Single substitutions in a minibinder for a DUF2493 domain-containing protein

The starting design is a minibinder of 76 residues, and it has no reliably predicted way of sitting on its target, a DUF2493 domain-containing protein. The target sequence given here may represent one domain of that protein.

Target sequence: MFTVIVTGSRDLEDEQKVFRALEDIWATTEGPLFIRHGDCPTGADRFASIYCDFGNEDVYEIKHPADWDQHGKAAGPIRNREMAQAGADLCLAFPLGESRGTWNCVNECKKAGIPVKVIE

Starting design: MVEVIVLLRRDPEKPEYMVIVPLESGEFEYLVVPAEDIEGGEEVERNGRRELRILFASPEEAQRWLRELRERARRR

Here is the predicted structure of the unmutated complex.
């Protein structure tokens, strides 16, 4: 069993980075692979969700959408903290440009003791 | 004979395929295309995944087909 957090720019267009990174993890995983992401409709989260939709039966998607109605501008950082506190064995980060949300998620993962791999 | 593996998307409202392209490096490239861009092939289920197997007479024919598929995707 292995759990990975995907975080990254919503402007990322290079889906190959995400698919390749996730497939590399799956190839070395014994048992089920769980993939957490922020359920953003674009970028790294979207590509992670697509990967899960084509994955084999041992790949499980865990979505962490931000609650903009409840938290407003704080929704993204709160979601990132919740996602990191839910636990993972690795965080895959796909920054592009400033990517403030990506680095916020990386920081939350580091606080939770989750190793981070940055893929640029 | 060369076999190209195509994964079918689980969500029936999103008729897309993922073509797994072997590279010379030993790595893979993953090309997501509309299902309408793929003709032929045999649909099978292997290791819990729905796959479409497309056979080509040679690696050269498979690569030509993949290039045309990439070009079509770029034009969208």

All structures and binding effects below are computed rather than measured, and they may be mistaken. Each candidate carries one substitution in the binder and is compared with the parent sequence, meaning the best design up to that point.

The first candidate carries R10I, which, taken on its own, appears to disfavor predicted binding. A charged loop arginine becomes a branched, hydrophobic isoleucine. Neither version can be placed on the target with confidence, so no particular contact accounts for the decline, and R10 stays.

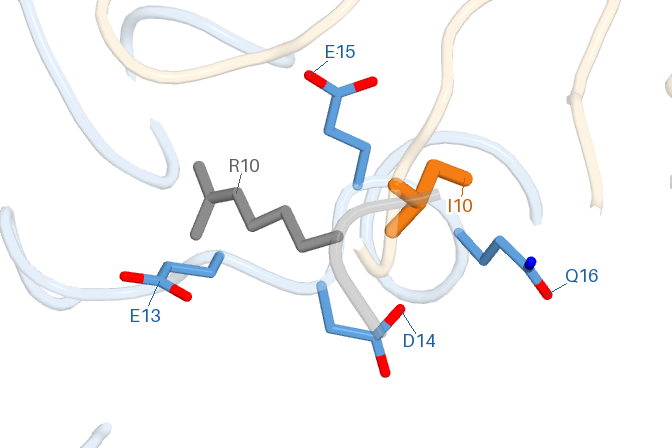
R10I is shown with the old binder laid onto the new pose, the old side chain in gray, the new one in orange, and target E13, D14, E15 and Q16 in blue. The close-ups each come from a single predicted structure, whose polar contacts are dashed; some don't hold up in repeat predictions, and the text doesn't count them.

With L7Y installed, the design is expected to be an inferior binder. Tyrosine brings a larger ring and a polar hydroxyl to the first strand, but the binding geometry is uncertain both before and after, which leaves the cause open. L7 is retained.

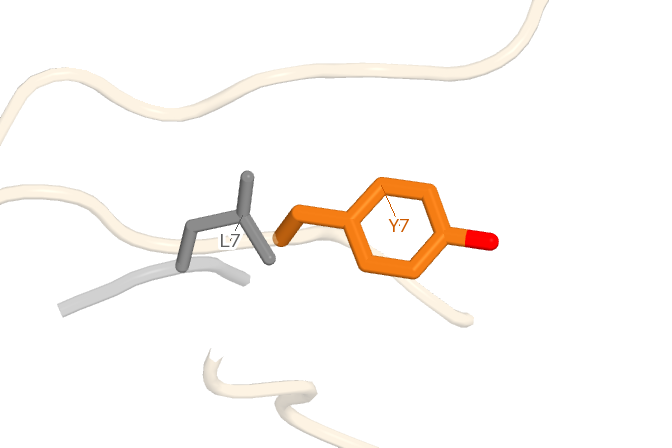
L7Y is shown with the old binder laid onto the new pose and no target residue near enough to draw.

For R9Y, the prediction is that binding goes down. This loop position trades a flexible, positive side chain for an aromatic one. There is still no dependable complex to interpret, and the substitution is set aside.

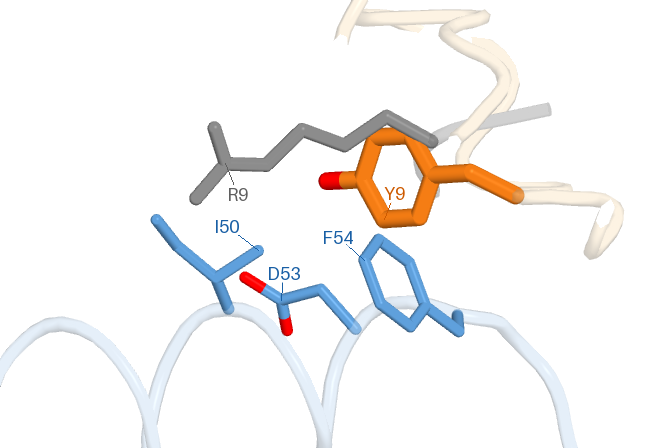
R9Y is shown with target I50, D53 and F54.

E16L likely leaves modelled complex formation about the same. Replacing an acid with leucine in the second strand does not settle how the binder sits, and the parent sequence is unchanged.

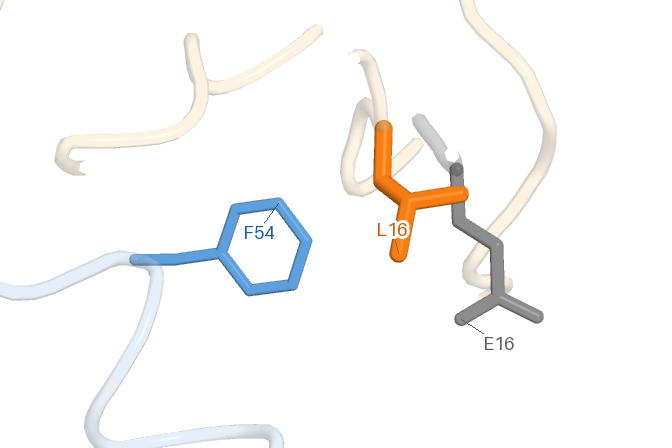
E16L is shown with target F54.

According to the model, F28L probably leaves recognition of the target much as it was. This third-strand position loses its ring but stays hydrophobic. Neither form docks convincingly, and F28 remains.

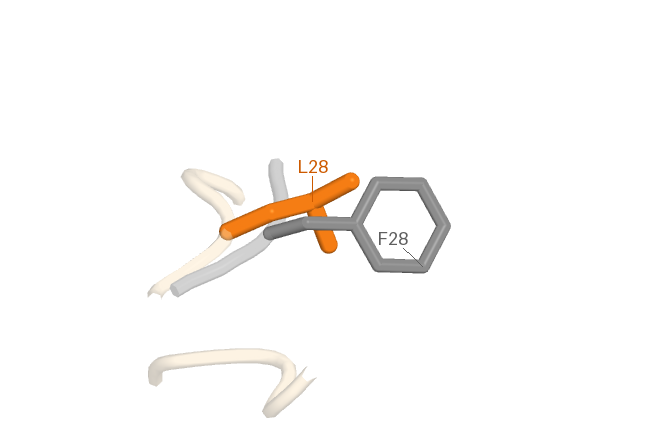
F28L is shown with no target residue close enough to draw.

The predicted effect of D11L on binding is unfavorable. Aspartate often helps shape a loop through local hydrogen bonds that leucine cannot make, but without a trustworthy complex for either version the reason is unknown. D11 is kept.

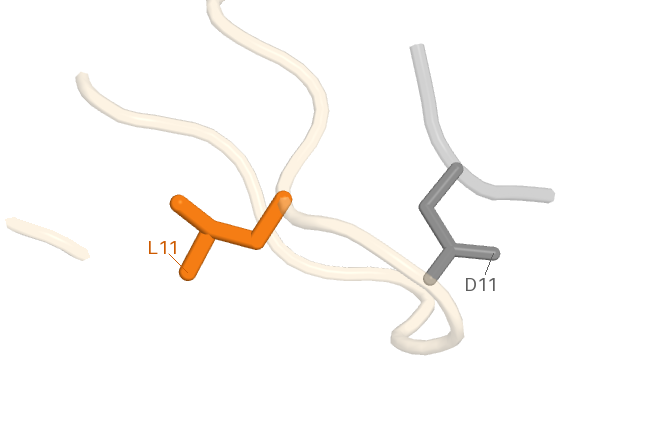
D11L is shown with the old binder laid onto the new pose and no target residue in range.

Taken on its own, N47R appears to favor binding strongly in the model. The binder, previously unplaced, now adopts a defined position. From its loop, R47 lies against target W26 and hydrogen bonds to the backbone of target W26 and T29, where a helix gives way to a loop. Arginine plausibly suits this site because its long side chain can rest on an aromatic ring while its tip reaches the carbonyl groups typically exposed at a helix end. N47R enters the parent sequence.

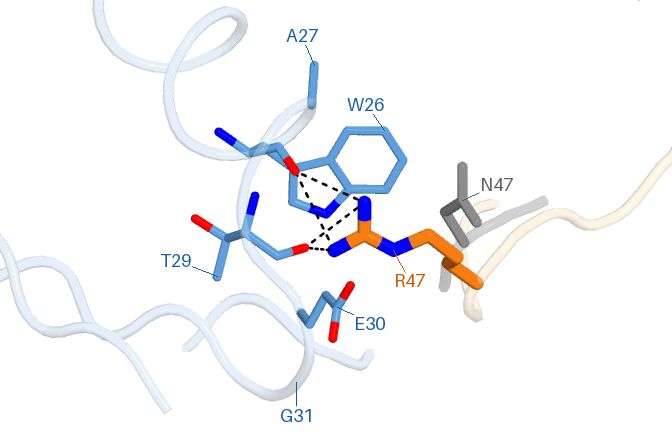
N47R is shown with target W26, A27, T29, E30 and G31, with the old binder laid onto the new pose.

With Y30N installed, the design is predicted to be a far inferior binder. In the parent sequence, Y30 on the third strand rests against Q16, F19, R20 and E23 of a target helix, and its backbone hydrogen bonds to Q16. With asparagine, the binder no longer has a reliable placement. The small amide probably cannot replace the broad surface of the ring, and Y30 stays.

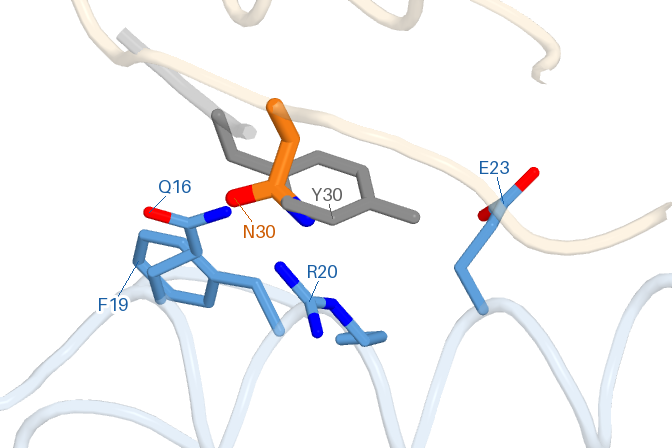
Y30N is shown with target Q16, F19, R20 and E23.

For R9P, the prediction is that binding goes sharply up. Binder R9 contacts target D53 and F54 and forms a salt bridge with D53, whereas proline keeps only the F54 contact. Binder K14 now takes over the salt bridge and touches both target residues, and binder D11 no longer sits close to the like charge of D53. Proline restricts the backbone, so it may hold the loop in a shape that arranges these charges better. R9P joins N47R in the parent sequence.

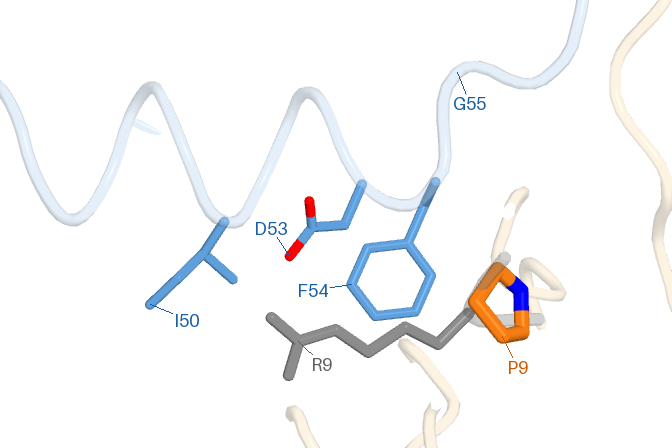
R9P is shown with target I50, D53, F54 and G55.

Y30W likely disfavors complex formation in the model. Tryptophan preserves the backbone hydrogen bond to target Q16 and the packing against F19, R20 and E23, while elsewhere binder K14 loses contact with target F54. The local contacts do not explain the decline, although the larger ring may shift how the binder is seated. Tyrosine is retained.

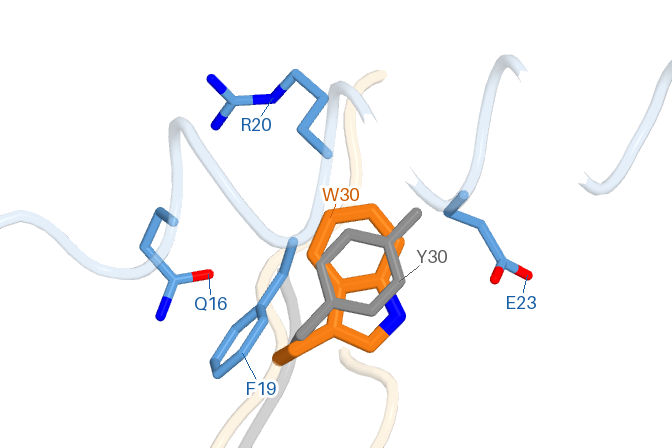
Y30W is shown with target Q16, F19, R20 and E23.

According to the model, R50Q probably leaves recognition of the target intact. Arginine and glutamine at this fifth-strand position both lie against target N56, which suggests that the contact does not require a positive charge. The parent sequence keeps R50.

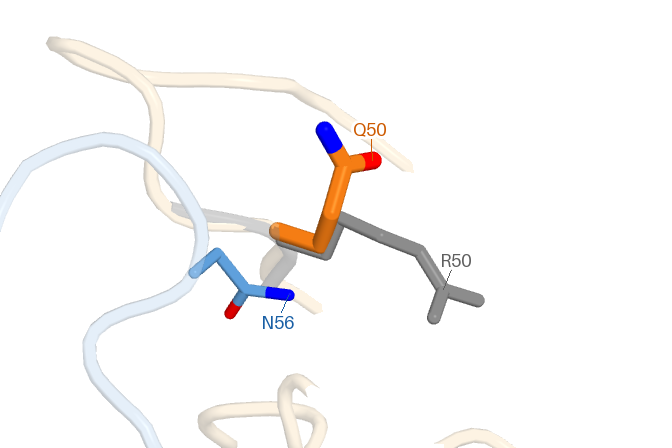
R50Q is shown with target N56.

The predicted effect of Y17W on binding is favorable. Both aromatic residues, on the second strand, only graze target F54, and binder K14 loses its contact with that residue. These contacts do not explain the gain. They do show that losing the K14 contact, which also happens with Y30W, need not make a design worse. Y17W is carried forward with R9P and N47R.

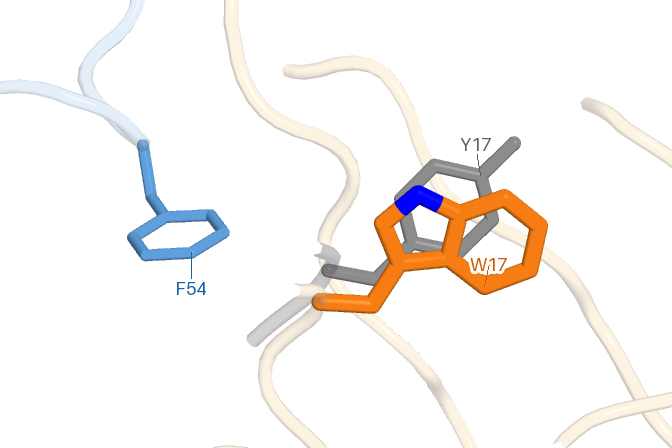
Y17W is shown with target F54.

Taken on its own, R47T appears to disfavor predicted binding strongly. In the current parent sequence, R47 rests on target W26 and hydrogen bonds to the backbone of W26, A27 and T29. Threonine keeps only the bond from its own backbone to target N56. Binder R49 also leaves target W26, binder R10 leaves target G55, and binder E45 approaches the like charge of target E57. New hydrogen bonds from binder G48 and R49 to the target backbone at E57 and F54, respectively, evidently do not compensate, and R47 stays.

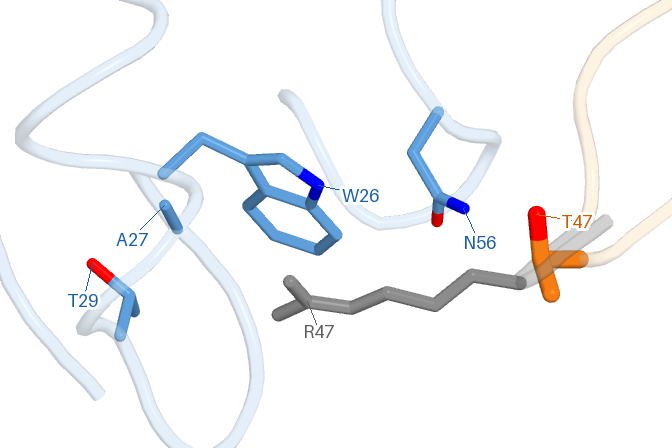
R47T is shown with target W26, A27, T29 and N56.

With L23E installed, the design is expected to be a far inferior binder. L23, on the second strand, makes only glancing contact with target R20. Glutamate forms a salt bridge with that arginine, while binder R49 loses contact with target G55. The cost may lie in removing water from the new charge or in disturbing the binder's own sheet, but the contacts alone do not explain so large a loss. L23 is kept.

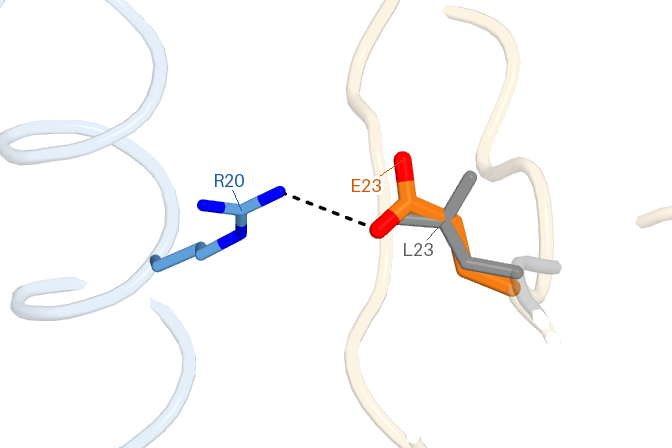
L23E is shown with target R20.

For P9S, the prediction is that binding goes sharply down. Serine still touches target F54, and the binder even adds contacts from R10 and V32 to F54 and from Y30 to target Q16, although R47 loses its hydrogen bond to target A27. More contacts therefore need not mean a better design. The result fits the idea that proline matters for the shape it imposes on the loop, and P9 remains.

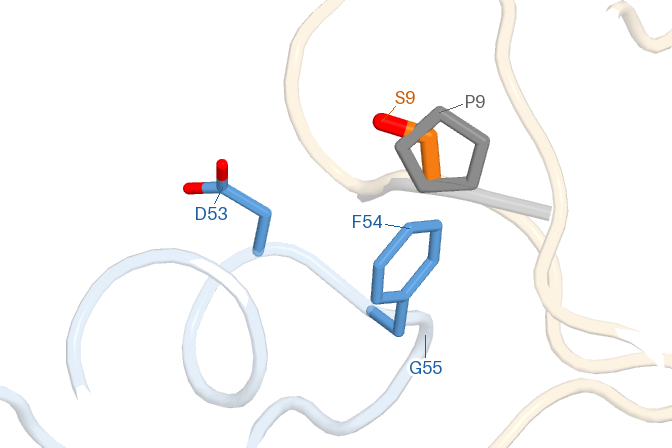
P9S is shown with target D53, F54 and G55.

Y30G likely disfavors modelled complex formation by a wide margin. Glycine removes the side chain that covers target F19, R20 and E23, and it tends to destabilize strands. Although its backbone could in principle still bond to target Q16, no dependable complex emerges. Y30 is retained.

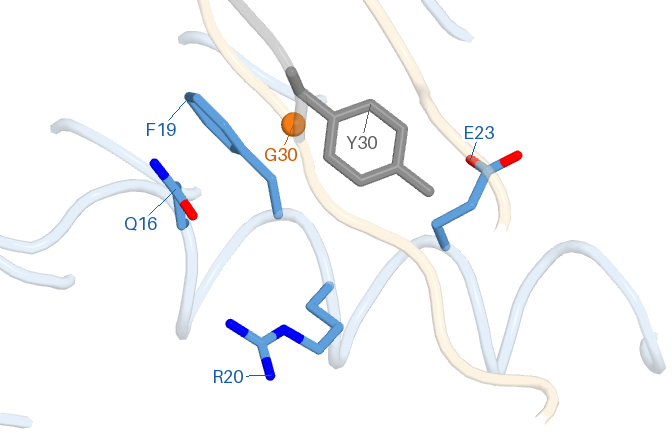
Y30G is shown with target Q16, F19, R20 and E23.

According to the model, Y30S probably impairs recognition of the target severely. Serine offers a hydroxyl, as tyrosine does, but has no ring to lay across target F19, R20 and E23, and the binder's position again becomes uncertain. Only the aromatic residues tried here support a defined complex, which points to the ring as the important feature. The parent sequence is unchanged.

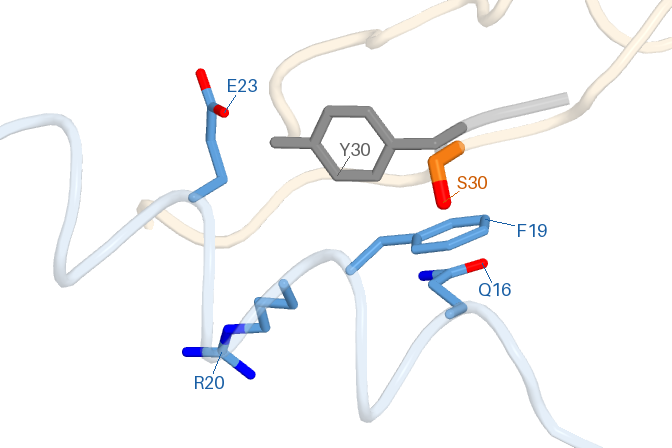
Y30S is shown with target Q16, F19, R20 and E23.

The predicted effect of P9D on binding is strongly unfavorable. Proline sits against target F54, whereas the aspartate variant cannot be docked with confidence. Like serine, aspartate releases the backbone constraint, and its negative charge may also be unwelcome near target D53 and the nonpolar ring of F54. P9 stays.

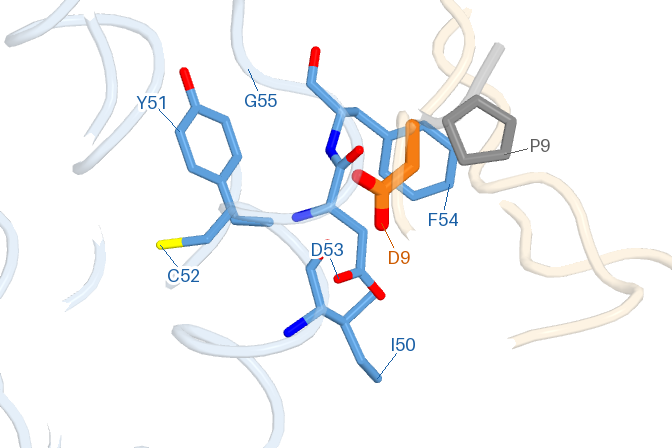
P9D is shown laid onto the earlier design's pose, with target I50, Y51, C52, D53, F54 and G55.

Taken on its own, R47A appears to disfavor binding strongly in the model. Alanine retains the backbone hydrogen bond to target N56 but gives up arginine's contacts with W26, A27 and T29. Binder R49 gains a hydrogen bond to the backbone of target F54 while losing its packing against W26 and G55. Asparagine, threonine and alanine all fall far short here, probably because none has arginine's reach and hydrogen-bonding tip. R47 is kept.

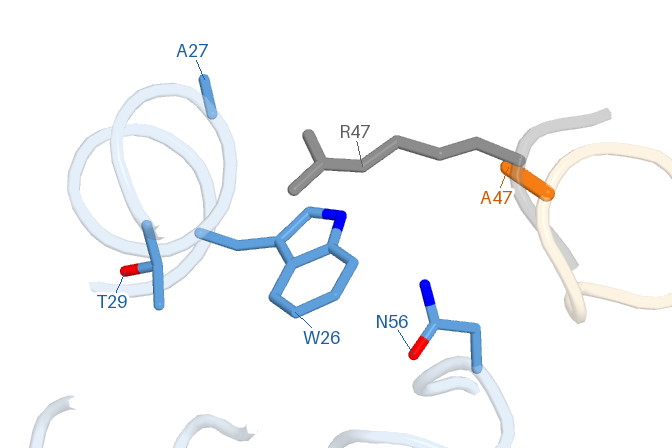
R47A is shown with target W26, A27, T29 and N56.

The best design overall combines R9P, Y17W and N47R. It is predicted to bind far better than the starting design, and its interface is modelled with confidence.

Final design: MVEVIVLLPRDPEKPEWMVIVPLESGEFEYLVVPAEDIEGGEEVERRGRRELRILFASPEEAQRWLRELRERARRR

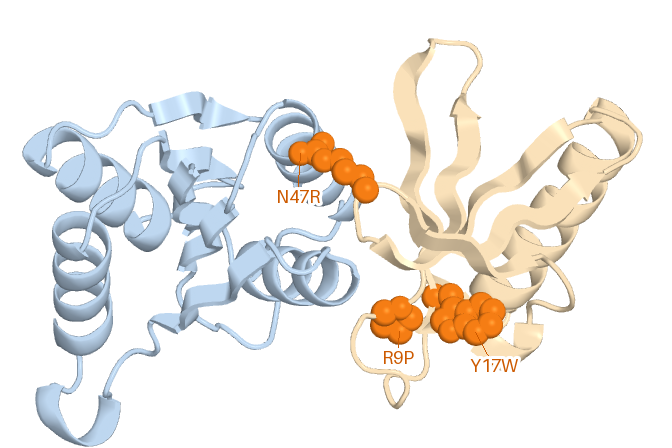
The whole final complex is shown with the target in pale blue, the binder in pale orange and the side chains that differ from the start as orange spheres.

The predictions favor a binder that covers the target helix running through Q16 to A27 and also engages the region around target F54. Along the helix, they favor tyrosine at binder position 30, lying across target F19, R20 and E23. Hydrophobic M18 and V32 of the binder add packing against F19, and the backbones of binder F28 and Y30 hydrogen bond to target R20 and Q16, respectively. At the helix end, they favor arginine at binder position 47, reaching target W26 and the nearby backbone. Binder R49 also rests on W26 and pairs with target E23.

Around target F54, the predictions favor proline at binder position 9, with nonpolar support from L7 and M18. Binder K14 supplies a positive partner for target D53, and binder R10 hydrogen bonds to the target backbone at D53, N56 and V59. Tryptophan is preferred to tyrosine at binder position 17, for reasons the contacts leave open. The roles of K14, M18, V32 and R49 rest on the modelled structure alone, since no candidate varies them.

The changes to avoid, by these predictions, are small side chains at binder position 30 and, less severely, tryptophan there, along with short side chains at 47, serine or aspartate in place of P9, and glutamate at 23, even though it offers a salt bridge.